The target is a putative periplasmic or secreted lipoprotein from an unclassified Variovorax; the sequence shown may be one domain of it.

Target sequence: MNPDIQLRHDVFAQLNWDPAVNACDVDVRVTNGVVTLVGRVADEAQRAAAERAARRTEGLTTLLNGLTVRPAAVIAR

Starting antibody, heavy-chain then light-chain variable domain, each numbered sequentially along the chain shown: VH: QVQLQESGPGLVKPSETLSLTCAVSGYSVSDVLLAGWIRQPPGKGLEWIGSILFNGYTYYNPSLKSRVTISVDTSKNQFSLKLSSVTAADTAVYYCAGLTSDDPNRDNWGQGTLVTVSS VL: QSVLTQPPSVSAAPGQKVTISCSGSSSIIGGYPVSWYQQLPGTAPKRLIYDNNKRPSGIPDRFSGSKSGTSATLGITGLQTGDEADYYCGTLESSPSWVFGGGTKLEIK

Here is the predicted structure of the unmutated complex.
Amino acid sequence: MNPDIQLRHDVFAQLNWDPAVNACDVDVRVTNGVVTLVGRVADEAQRAAAERAARRTEGLTTLLNGLTVRPAAVIAR
Amino acid sequence: QVQLQESGPGLVKPSETLSLTCAVSGYSVSDVLLAGWIRQPPGKGLEWIGSILFNGYTYYNPSLKSRVTISVDTSKNQFSLKLSSVTAADTAVYYCAGLTSDDPNRDNWGQGTLVTVSS
Amino acid sequence: QSVLTQPPSVSAAPGQKVTISCSGSSSIIGGYPVSWYQQLPGTAPKRLIYDNNKRPSGIPDRFSGSKSGTSATLGITGLQTGDEADYYCGTLESSPSWVFGGGTKLEIK
């Protein structure tokens, strides 16, 4: 079995299990054991929470957080 | 094969802005997963300056954060570094480095360029 | 950021084996994958080891890495004069920061 496929599945499980994380627009890429989070989240707190959830994955080594905050979430503050 | 090449002035006066570019060849800058700038003062160790992720997010060394801007120019296939208000302490060899999406476990480094900050 | 500590220098004869240590906090060494970099004189650093103990394509198996607790170790066997270089441990932390140790100079005598 391809270990990248298993790692991707396990990261998704962590993101979906954590009630603090809205993973609706989050995808996970894995290449040669390097995990990349891609997509959009509502704010920086969600971006950080998604990273923390993903890092609980057993066997995770390298994680790059490519999540963006939606442009509408950065209104006049 | 991916190649990175730093360029810019070798001499910068105190209080001015150090400005460097990193030309990427053999690969589209749009497919670089992570790019960064690392410096090394003569005879000393490596110091990370900052990084830019493929989605445009930038991350800076907290000790330099107020003075650093890293950006990408897709039309020129380049990354850039600006470091403002330089002093003699900023004299170093400056490297750009990157991870490509097709082989993210092999890093790619430029040859480095010495920047001297002197009156 | 946490500091990664390496011995400033080590030395050995050709054909021998050396190890280079990298010490840090349990949150850094235990929490993030460790890489090792070789910097030959006058050149840019090159990654020798990633994910604690894996070699990128083209790196000979006489270079090895391990991690235990708060320490990581680079091992080099069959030392050659061309191995004379500076060696850095490093991690790629959260918020893709390259964190480097202070470096270890390997002298081949």

None of these antibodies has been made or tested; every structure, contact and effect on binding described here is computed.

The first design carries two heavy-chain changes in CDR-H2, L53Q and N55Q. In the starting antibody, L53 packs against target L64, and the side chain of N55 hydrogen-bonds to the backbone of target G66. On the matter of L53Q with N55Q, binding is predicted to suffer badly, and the starting antibody remains the best design so far. The model offers no reliable placement for either glutamine, so the new contacts cannot be read. A likely factor is polarity: glutamine is a poor replacement for leucine against a greasy residue such as L64.

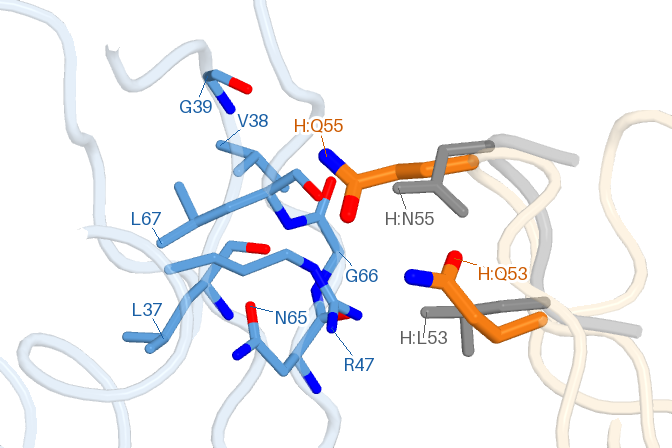
Heavy-chain N55Q and L53Q laid onto the earlier design's pose, with the old side chains in gray, the new ones in orange and target residues including N65, G66 and L67 in blue. Each close-up shows one of several predicted models, with close polar atoms joined by dashes; only those that persist from model to model count as bonds in the text.

The next design pairs heavy-chain L53F with heavy-chain F54Y. L53 still packs on target L64, while its neighbor F54 packs on target T36 and V38. With L53F and F54Y, this binder is predicted to grip the target worse, so neither change is kept. Again the new side chains have no trustworthy placement. Phenylalanine is bulkier than leucine, and tyrosine adds a polar hydroxyl to the ring at 54; either could disturb a snug, largely nonpolar contact, but the pair cannot be separated.

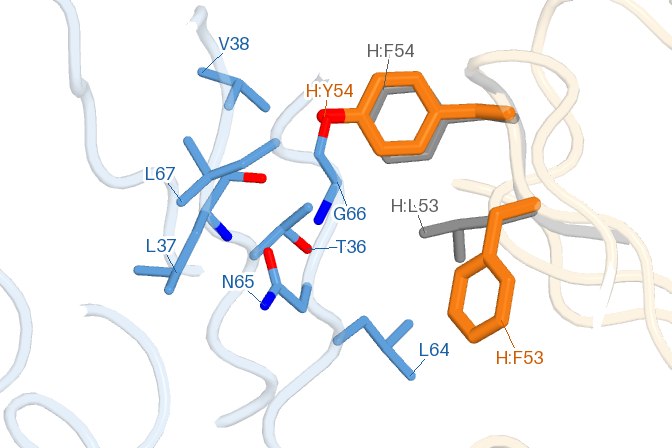
Heavy-chain F54Y and L53F laid onto the earlier design's pose, near target T36, V38, L64 and G66.

Attention moves to CDR-L3 with light-chain E93L and S94G. E93 has no steady contact with the target, and S94 hydrogen-bonds to target E51. Predicted change in binding for E93L with S94G: an increase. Both changes are carried forward. L93 now lightly touches target L63, G94 forms a backbone-to-backbone hydrogen bond with target N65, and light-chain Y32 picks up a hydrogen bond to E51. Heavy-chain L33 loses its packing on L64 but keeps V34. Swapping a charged side chain for a greasy one near L63 may contribute, though the two changes are not isolated.

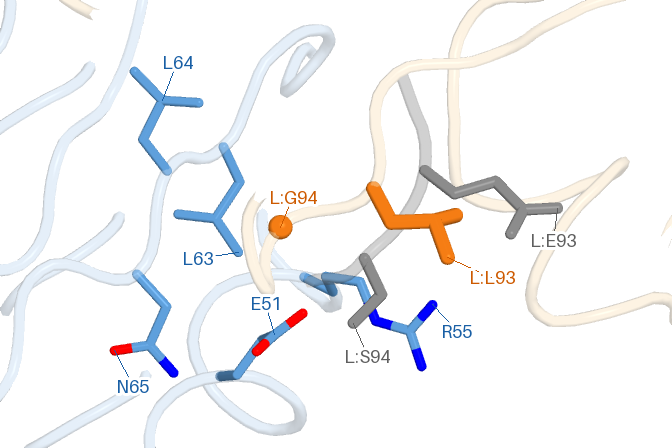
Light-chain S94G and E93L, shown with target E51, L63, L64 and N65.

The following design combines heavy-chain L99D, in CDR-H3, with light-chain D51S, in CDR-L2. L99 makes no steady contact with the target, and D51 only grazes target T61. Relative to the best design so far, L99D with D51S is predicted to make the interaction with the target much weaker, and both are dropped. Neither new residue is placed with confidence. The modest contacts at these positions do not explain so large a loss.

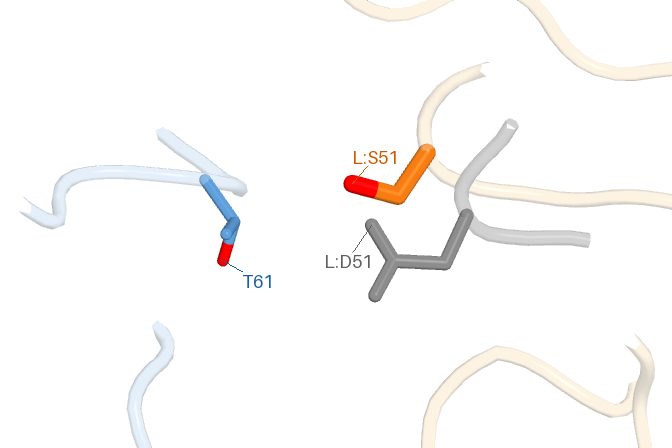
Light-chain D51S laid onto the earlier design's pose, beside target T61.

Heavy-chain N55S is a single change in CDR-H2. N55 supplies the side-chain hydrogen bond to the backbone of target G66. In the event of N55S, affinity for the target will probably decrease, and N55 stays. S55 rests against G66 but no longer hydrogen-bonds to it. Nearby contacts rearrange: heavy-chain L33 trades V34 for L64, P104 gains packing on T31, and a hydrogen bond to the backbone of N32 passes to N105 as the one from the S101 backbone disappears. The shorter serine probably cannot replace what asparagine's amide provides.

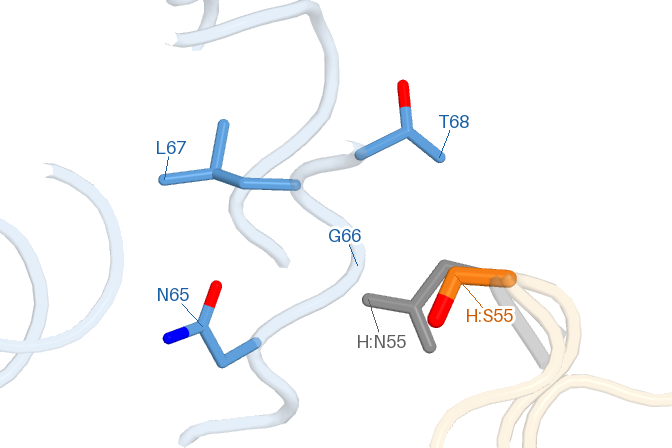
Heavy-chain N55S, with the old binder laid onto the new pose, near target N65, G66, L67 and T68.

The next design joins heavy-chain R106N, in CDR-H3, to light-chain Y32R, in CDR-L1. R106 has no steady target contact; Y32 hydrogen-bonds to target E51 and packs on target R55. If the binder undergoes R106N and Y32R, its complex with the target is expected to form less readily, and the best design so far is unchanged. N106 is as uninvolved as R106 was. R32 forms a salt bridge with E51 and still packs on R55, but it also sets a positive charge close to that arginine. This repulsion may cancel the benefit of the salt bridge.

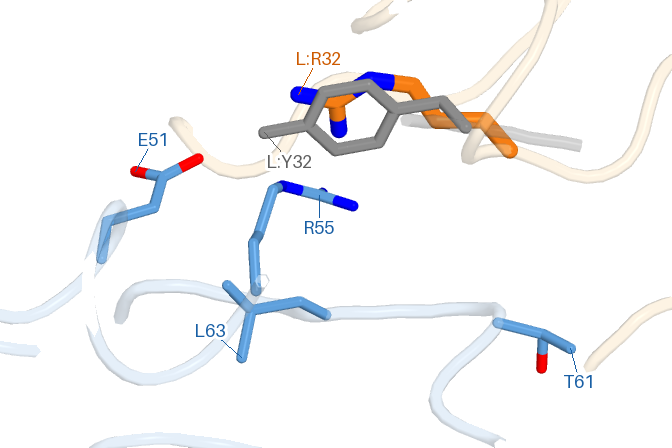
Light-chain Y32R, with target E51, R55, T61 and L63.

Two more heavy-chain changes come together: L33V in CDR-H1 and D102E in CDR-H3. L33 packs on target V34, and D102 slightly touches target N32. On the matter of L33V with D102E, binding is predicted to suffer, and both are set aside. V33 makes only light contact with T36 and L64, although E102 gains a backbone hydrogen bond to N32. Valine is smaller than leucine and probably fills the greasy space less well.

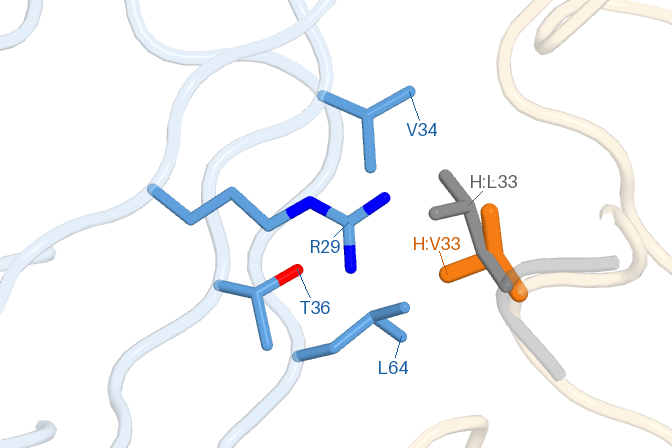
Heavy-chain L33V, with target R29, V34, T36 and L64.

Heavy-chain L53H tests CDR-H2 position 53 alone. L53 packs on target L64. With L53H, this binder is predicted to grip the target far worse, so leucine is retained. The model cannot place H53 with confidence. Histidine is polar and can carry a positive charge, which likely suits a leucine neighbor poorly.

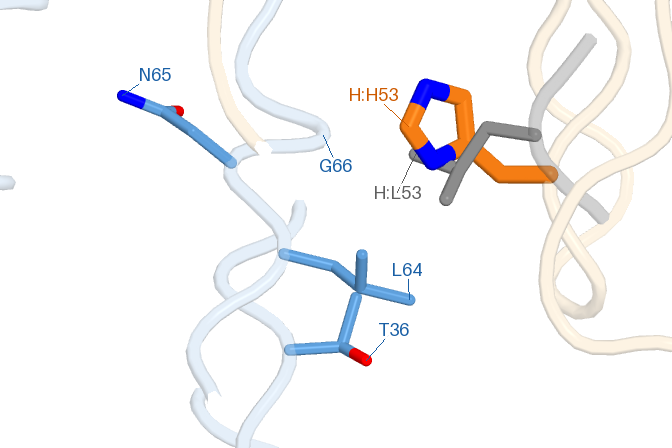
Heavy-chain L53H, with target T36, L64, N65 and G66.

Heavy-chain Y57F, in CDR-H2, is next combined with light-chain S95K, in CDR-L3. Y57 packs on target T68, and S95 lightly touches target R47 and E51. Predicted change in binding for Y57F with S95K: a large decrease. Neither is kept, and neither new side chain has a dependable position. Lysine could in principle pair with E51, but it also brings a positive charge toward R47, a plausible source of trouble. The separate effect of Y57F is unknown.

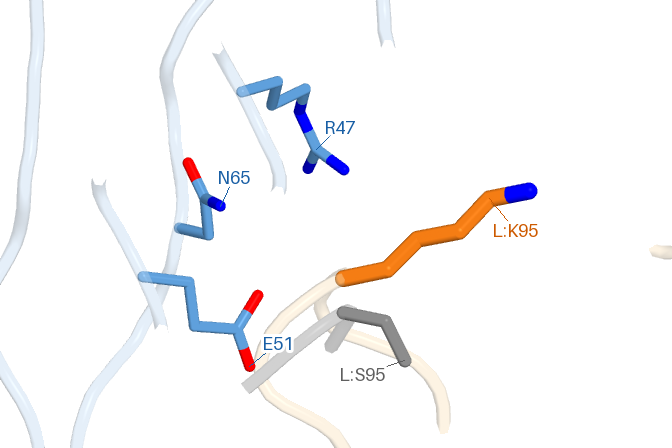
Light-chain S95K, with target R47, E51 and N65.

The next design carries heavy-chain S101A, in CDR-H3, and light-chain G94D, in CDR-L3. The backbone of S101 hydrogen-bonds to target N32, while G94 shares a backbone-to-backbone hydrogen bond with target N65. Relative to the best design so far, S101A with G94D is predicted to make the interaction with the target stronger, and both are carried forward. D94 forms a salt bridge with R55 and packs on E51, despite sharing that residue's negative charge. Heavy-chain L33 regains packing on L64 and Y57 adds packing on R47, while light-chain Y32 loses its hydrogen bond to E51. A101 merely touches T31. The new salt bridge is the likeliest contributor, though S101A could matter too.

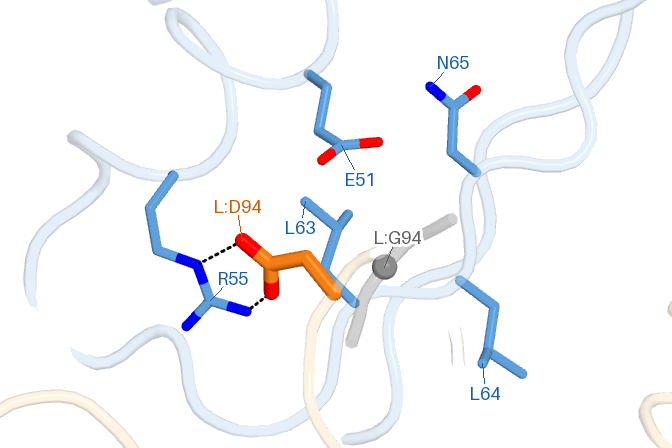
Light-chain G94D, with target E51, R55, L63, L64 and N65.

Heavy-chain Y57I now accompanies light-chain G31A, in CDR-L1. Y57 packs on target R47 and T68 and hydrogen-bonds to the backbone of target V69; G31 lightly touches target R55. In the event of Y57I and G31A, affinity for the target will probably decrease, and both are rejected. I57 keeps only the packing on T68, and A31 still just touches R55. Heavy-chain Y59 gains a hydrogen bond to the backbone of N65, but L33 loses L64, F54 loses V38 and N55 loses its hydrogen bond to G66. Isoleucine has neither the aromatic ring nor the hydroxyl of tyrosine, which may account for part of the loss.

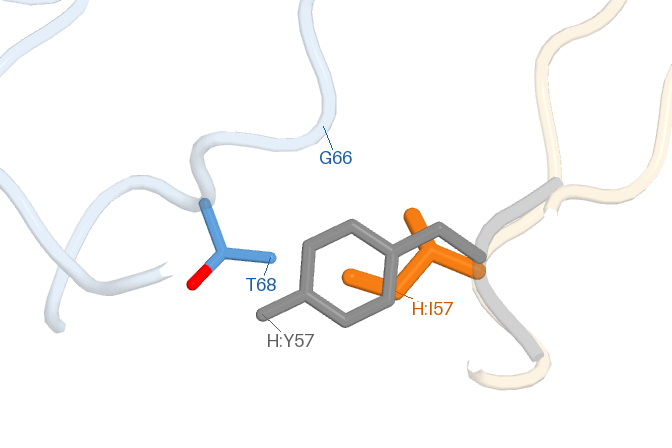
Heavy-chain Y57I, with the old binder laid onto the new pose, near target G66 and T68.

Position 57 changes again, this time as heavy-chain Y57E with light-chain D51R. Y57 has the same contacts with R47, T68 and V69, and D51 lightly touches target T61. If the binder undergoes Y57E and D51R, its complex with the target is expected to form less readily, so neither is adopted. E57 has no steady contact, even with the oppositely charged R47 nearby, while R51 lightly touches N32, G33 and T61. Losing tyrosine's broad aromatic surface probably costs more than the new charge returns.

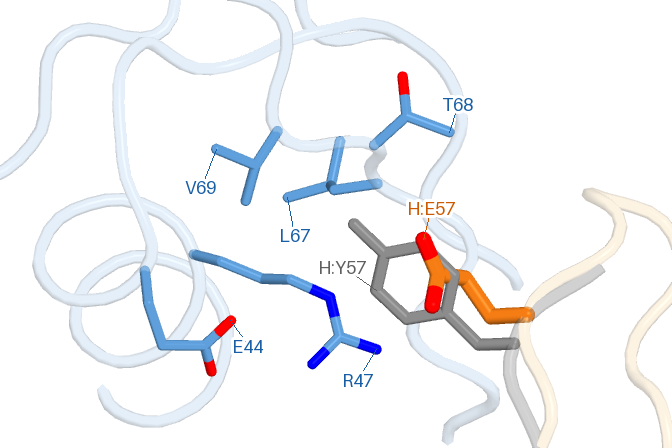
Heavy-chain Y57E, with target E44, R47, L67, T68 and V69.

The next design has heavy-chain L33I, in CDR-H1, and Y59F, in CDR-H2. L33 packs on target L64, and Y59 hydrogen-bonds to target R47. On the matter of L33I with Y59F, binding is predicted to suffer, and the best design so far stands. I33 packs on T31 and V34 instead of L64. F59, lacking the hydroxyl, packs on G66 rather than bonding to R47. L53 gains T36, but F54 loses V38, N55 loses its hydrogen bond to G66 and Y57 loses R47. Isoleucine's different shape may fit less well, but the two changes cannot be told apart.

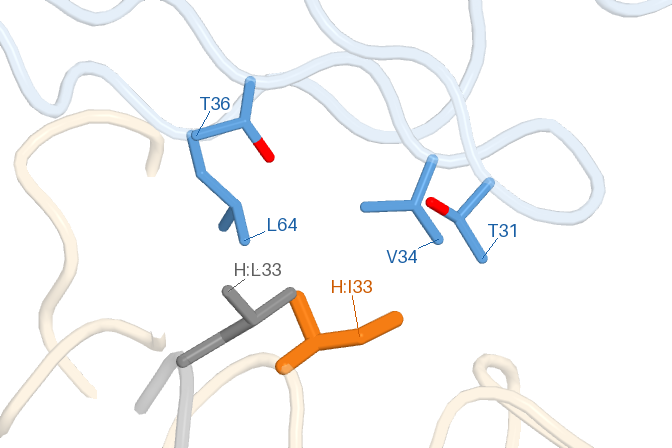
Heavy-chain L33I, with target T31, V34, T36 and L64.

Heavy-chain Y59N changes position 59 alone. Y59 hydrogen-bonds to target R47. With Y59N, this binder is predicted to grip the target better, and the change is carried forward. N59 itself has no steady contact, so the gain does not come from a new bond there. Instead, L53 adds packing on T36 and N55 adds packing on V38. The smaller side chain may leave its CDR-H2 neighbors freer to settle against the target.

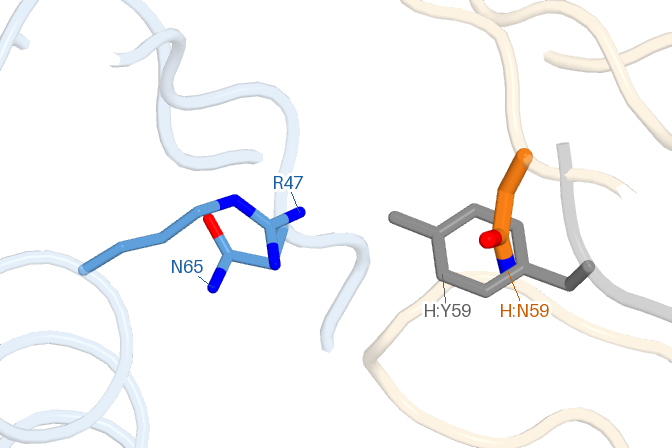
Heavy-chain Y59N, with target R47 and N65.

Heavy-chain L33F is then paired with light-chain S95D. L33 packs on target V34 and L64, and the backbone of S95 hydrogen-bonds to target R47. Predicted change in binding for L33F with S95D: a large decrease. Both are discarded, and neither new side chain is reliably placed. Phenylalanine may be too bulky for the space leucine fills, and aspartate adds negative charge in the neighborhood of E51; either or both could be responsible.

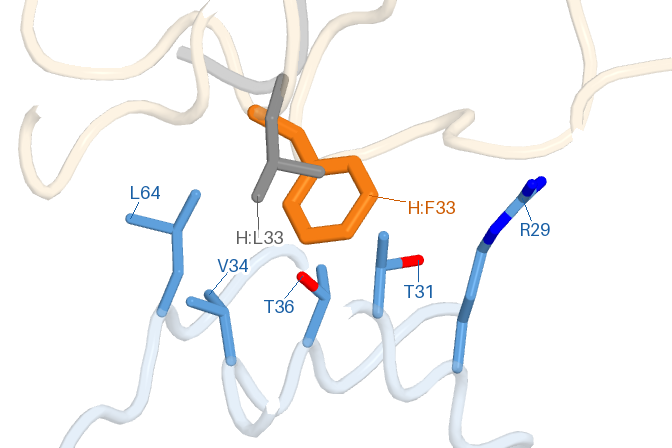
Heavy-chain L33F, with target R29, T31, V34, T36 and L64.

Two light-chain changes follow: P33S in CDR-L1 and L92T in CDR-L3. P33 packs on target T61, and L92 packs on target L64. Relative to the best design so far, P33S with L92T is predicted to make the interaction with the target much weaker, and both original residues stay. S33 only brushes T61 and T92 has no steady contact. Light-chain D51 gains packing on T61, but heavy-chain L53 loses T36, N55 loses V38 and Y57 loses G66. Both replacements are smaller or more polar, which probably weakens the nonpolar contact.

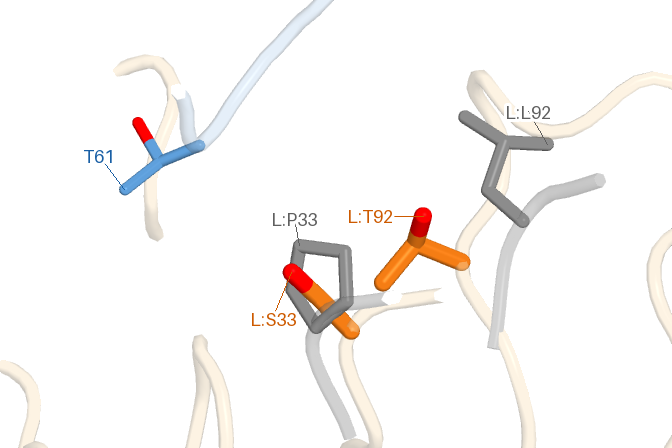
Light-chain P33S and L92T, with the old binder laid onto the new pose, near target T61.

Light-chain P96G is a single change in CDR-L3. P96 lightly touches target L64 and N65. In the event of P96G, affinity for the target will probably decrease sharply, so proline is kept. G96 still touches L64, but heavy-chain L53 loses its packing on T36 and L64, and Y57 loses L67. Glycine's lack of a side chain may leave a gap that unsettles these neighbors.

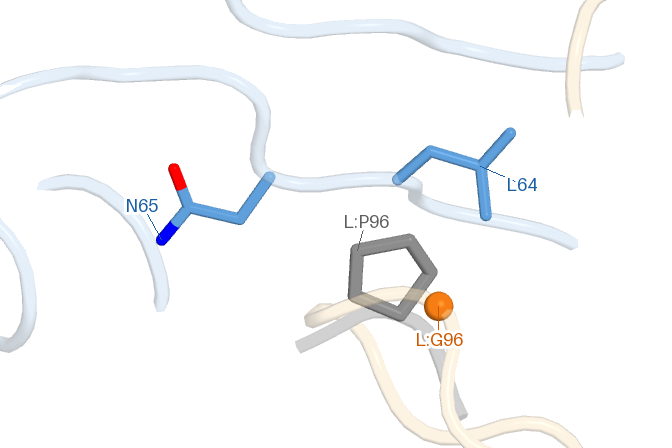
Light-chain P96G, with target L64 and N65.

The same position then changes to arginine in light-chain P96R. P96 has the same light contacts with target L64 and N65. If the binder undergoes P96R, its complex with the target is expected to form far less readily, and the change is not kept. R96 has no steady contact, and the whole pose shifts. Heavy-chain F54 and N55 gain packing on G66, and N55 on T68, but L33 loses V34, L53 loses T36 and F54 loses R29. A long, charged side chain is probably too large for this spot.

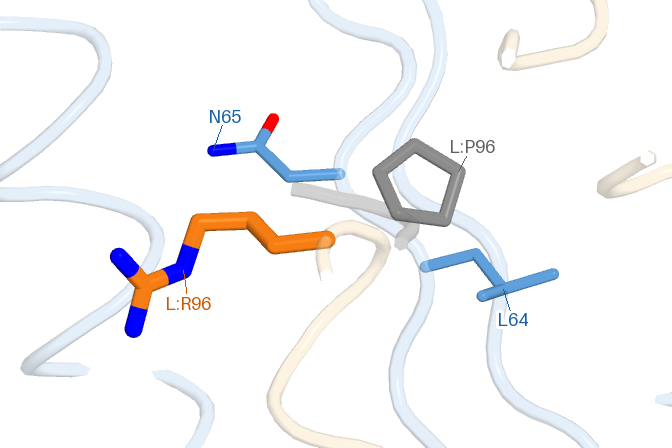
Light-chain P96R, with target L64 and N65.

The overall best is therefore the design completed by Y59N. It differs from the starting antibody by heavy-chain Y59N and S101A and light-chain E93L and S94D, and its predicted binding is much stronger than the start's.

Final antibody, heavy-chain then light-chain variable domain: VH: QVQLQESGPGLVKPSETLSLTCAVSGYSVSDVLLAGWIRQPPGKGLEWIGSILFNGYTNYNPSLKSRVTISVDTSKNQFSLKLSSVTAADTAVYYCAGLTADDPNRDNWGQGTLVTVSS VL: QSVLTQPPSVSAAPGQKVTISCSGSSSIIGGYPVSWYQQLPGTAPKRLIYDNNKRPSGIPDRFSGSKSGTSATLGITGLQTGDEADYYCGTLLDSPSWVFGGGTKLEIK

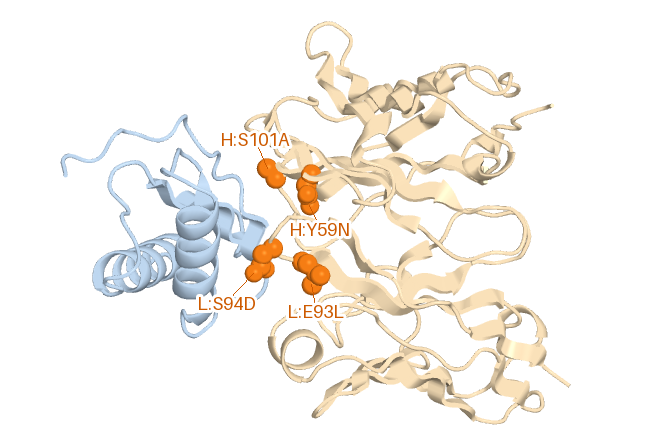
The whole final complex, with the target in pale blue, the binder in pale orange, and the side chains that differ from the start as orange spheres.

The predictions favor a binder that covers the target's nonpolar strand surface with well-fitted greasy side chains. Heavy-chain L33 packs on V34 and L64, L53 on T36 and L64, and F54 on R29 and T36. At 53, histidine alone is predicted to be very costly; glutamine and phenylalanine also fare badly, though in pairs. Valine, isoleucine and phenylalanine at 33 all accompany losses, again alongside other changes.

Beside this patch, heavy-chain N55 should keep its amide for the G66 backbone, since serine alone is predicted to weaken binding. Heavy-chain Y57 appears to suit R47 and the G66 to T68 loop: phenylalanine, isoleucine and glutamate all coincide with losses, but never in isolation. Position 59 favors asparagine over tyrosine, even at the cost of a hydrogen bond to R47.

On the light chain, an acidic residue at 94 can pair with R55, although its benefit is not separated from that of S101A. Y32 packs on R55, where arginine brings like charge. P33 and L92 seem best left nonpolar, with the doubt that they were changed together. P96 should stay: both glycine and arginine, each tested alone, are predicted to be very harmful. Charged side chains at 95 are best avoided, since lysine and aspartate each accompany large losses, though never alone.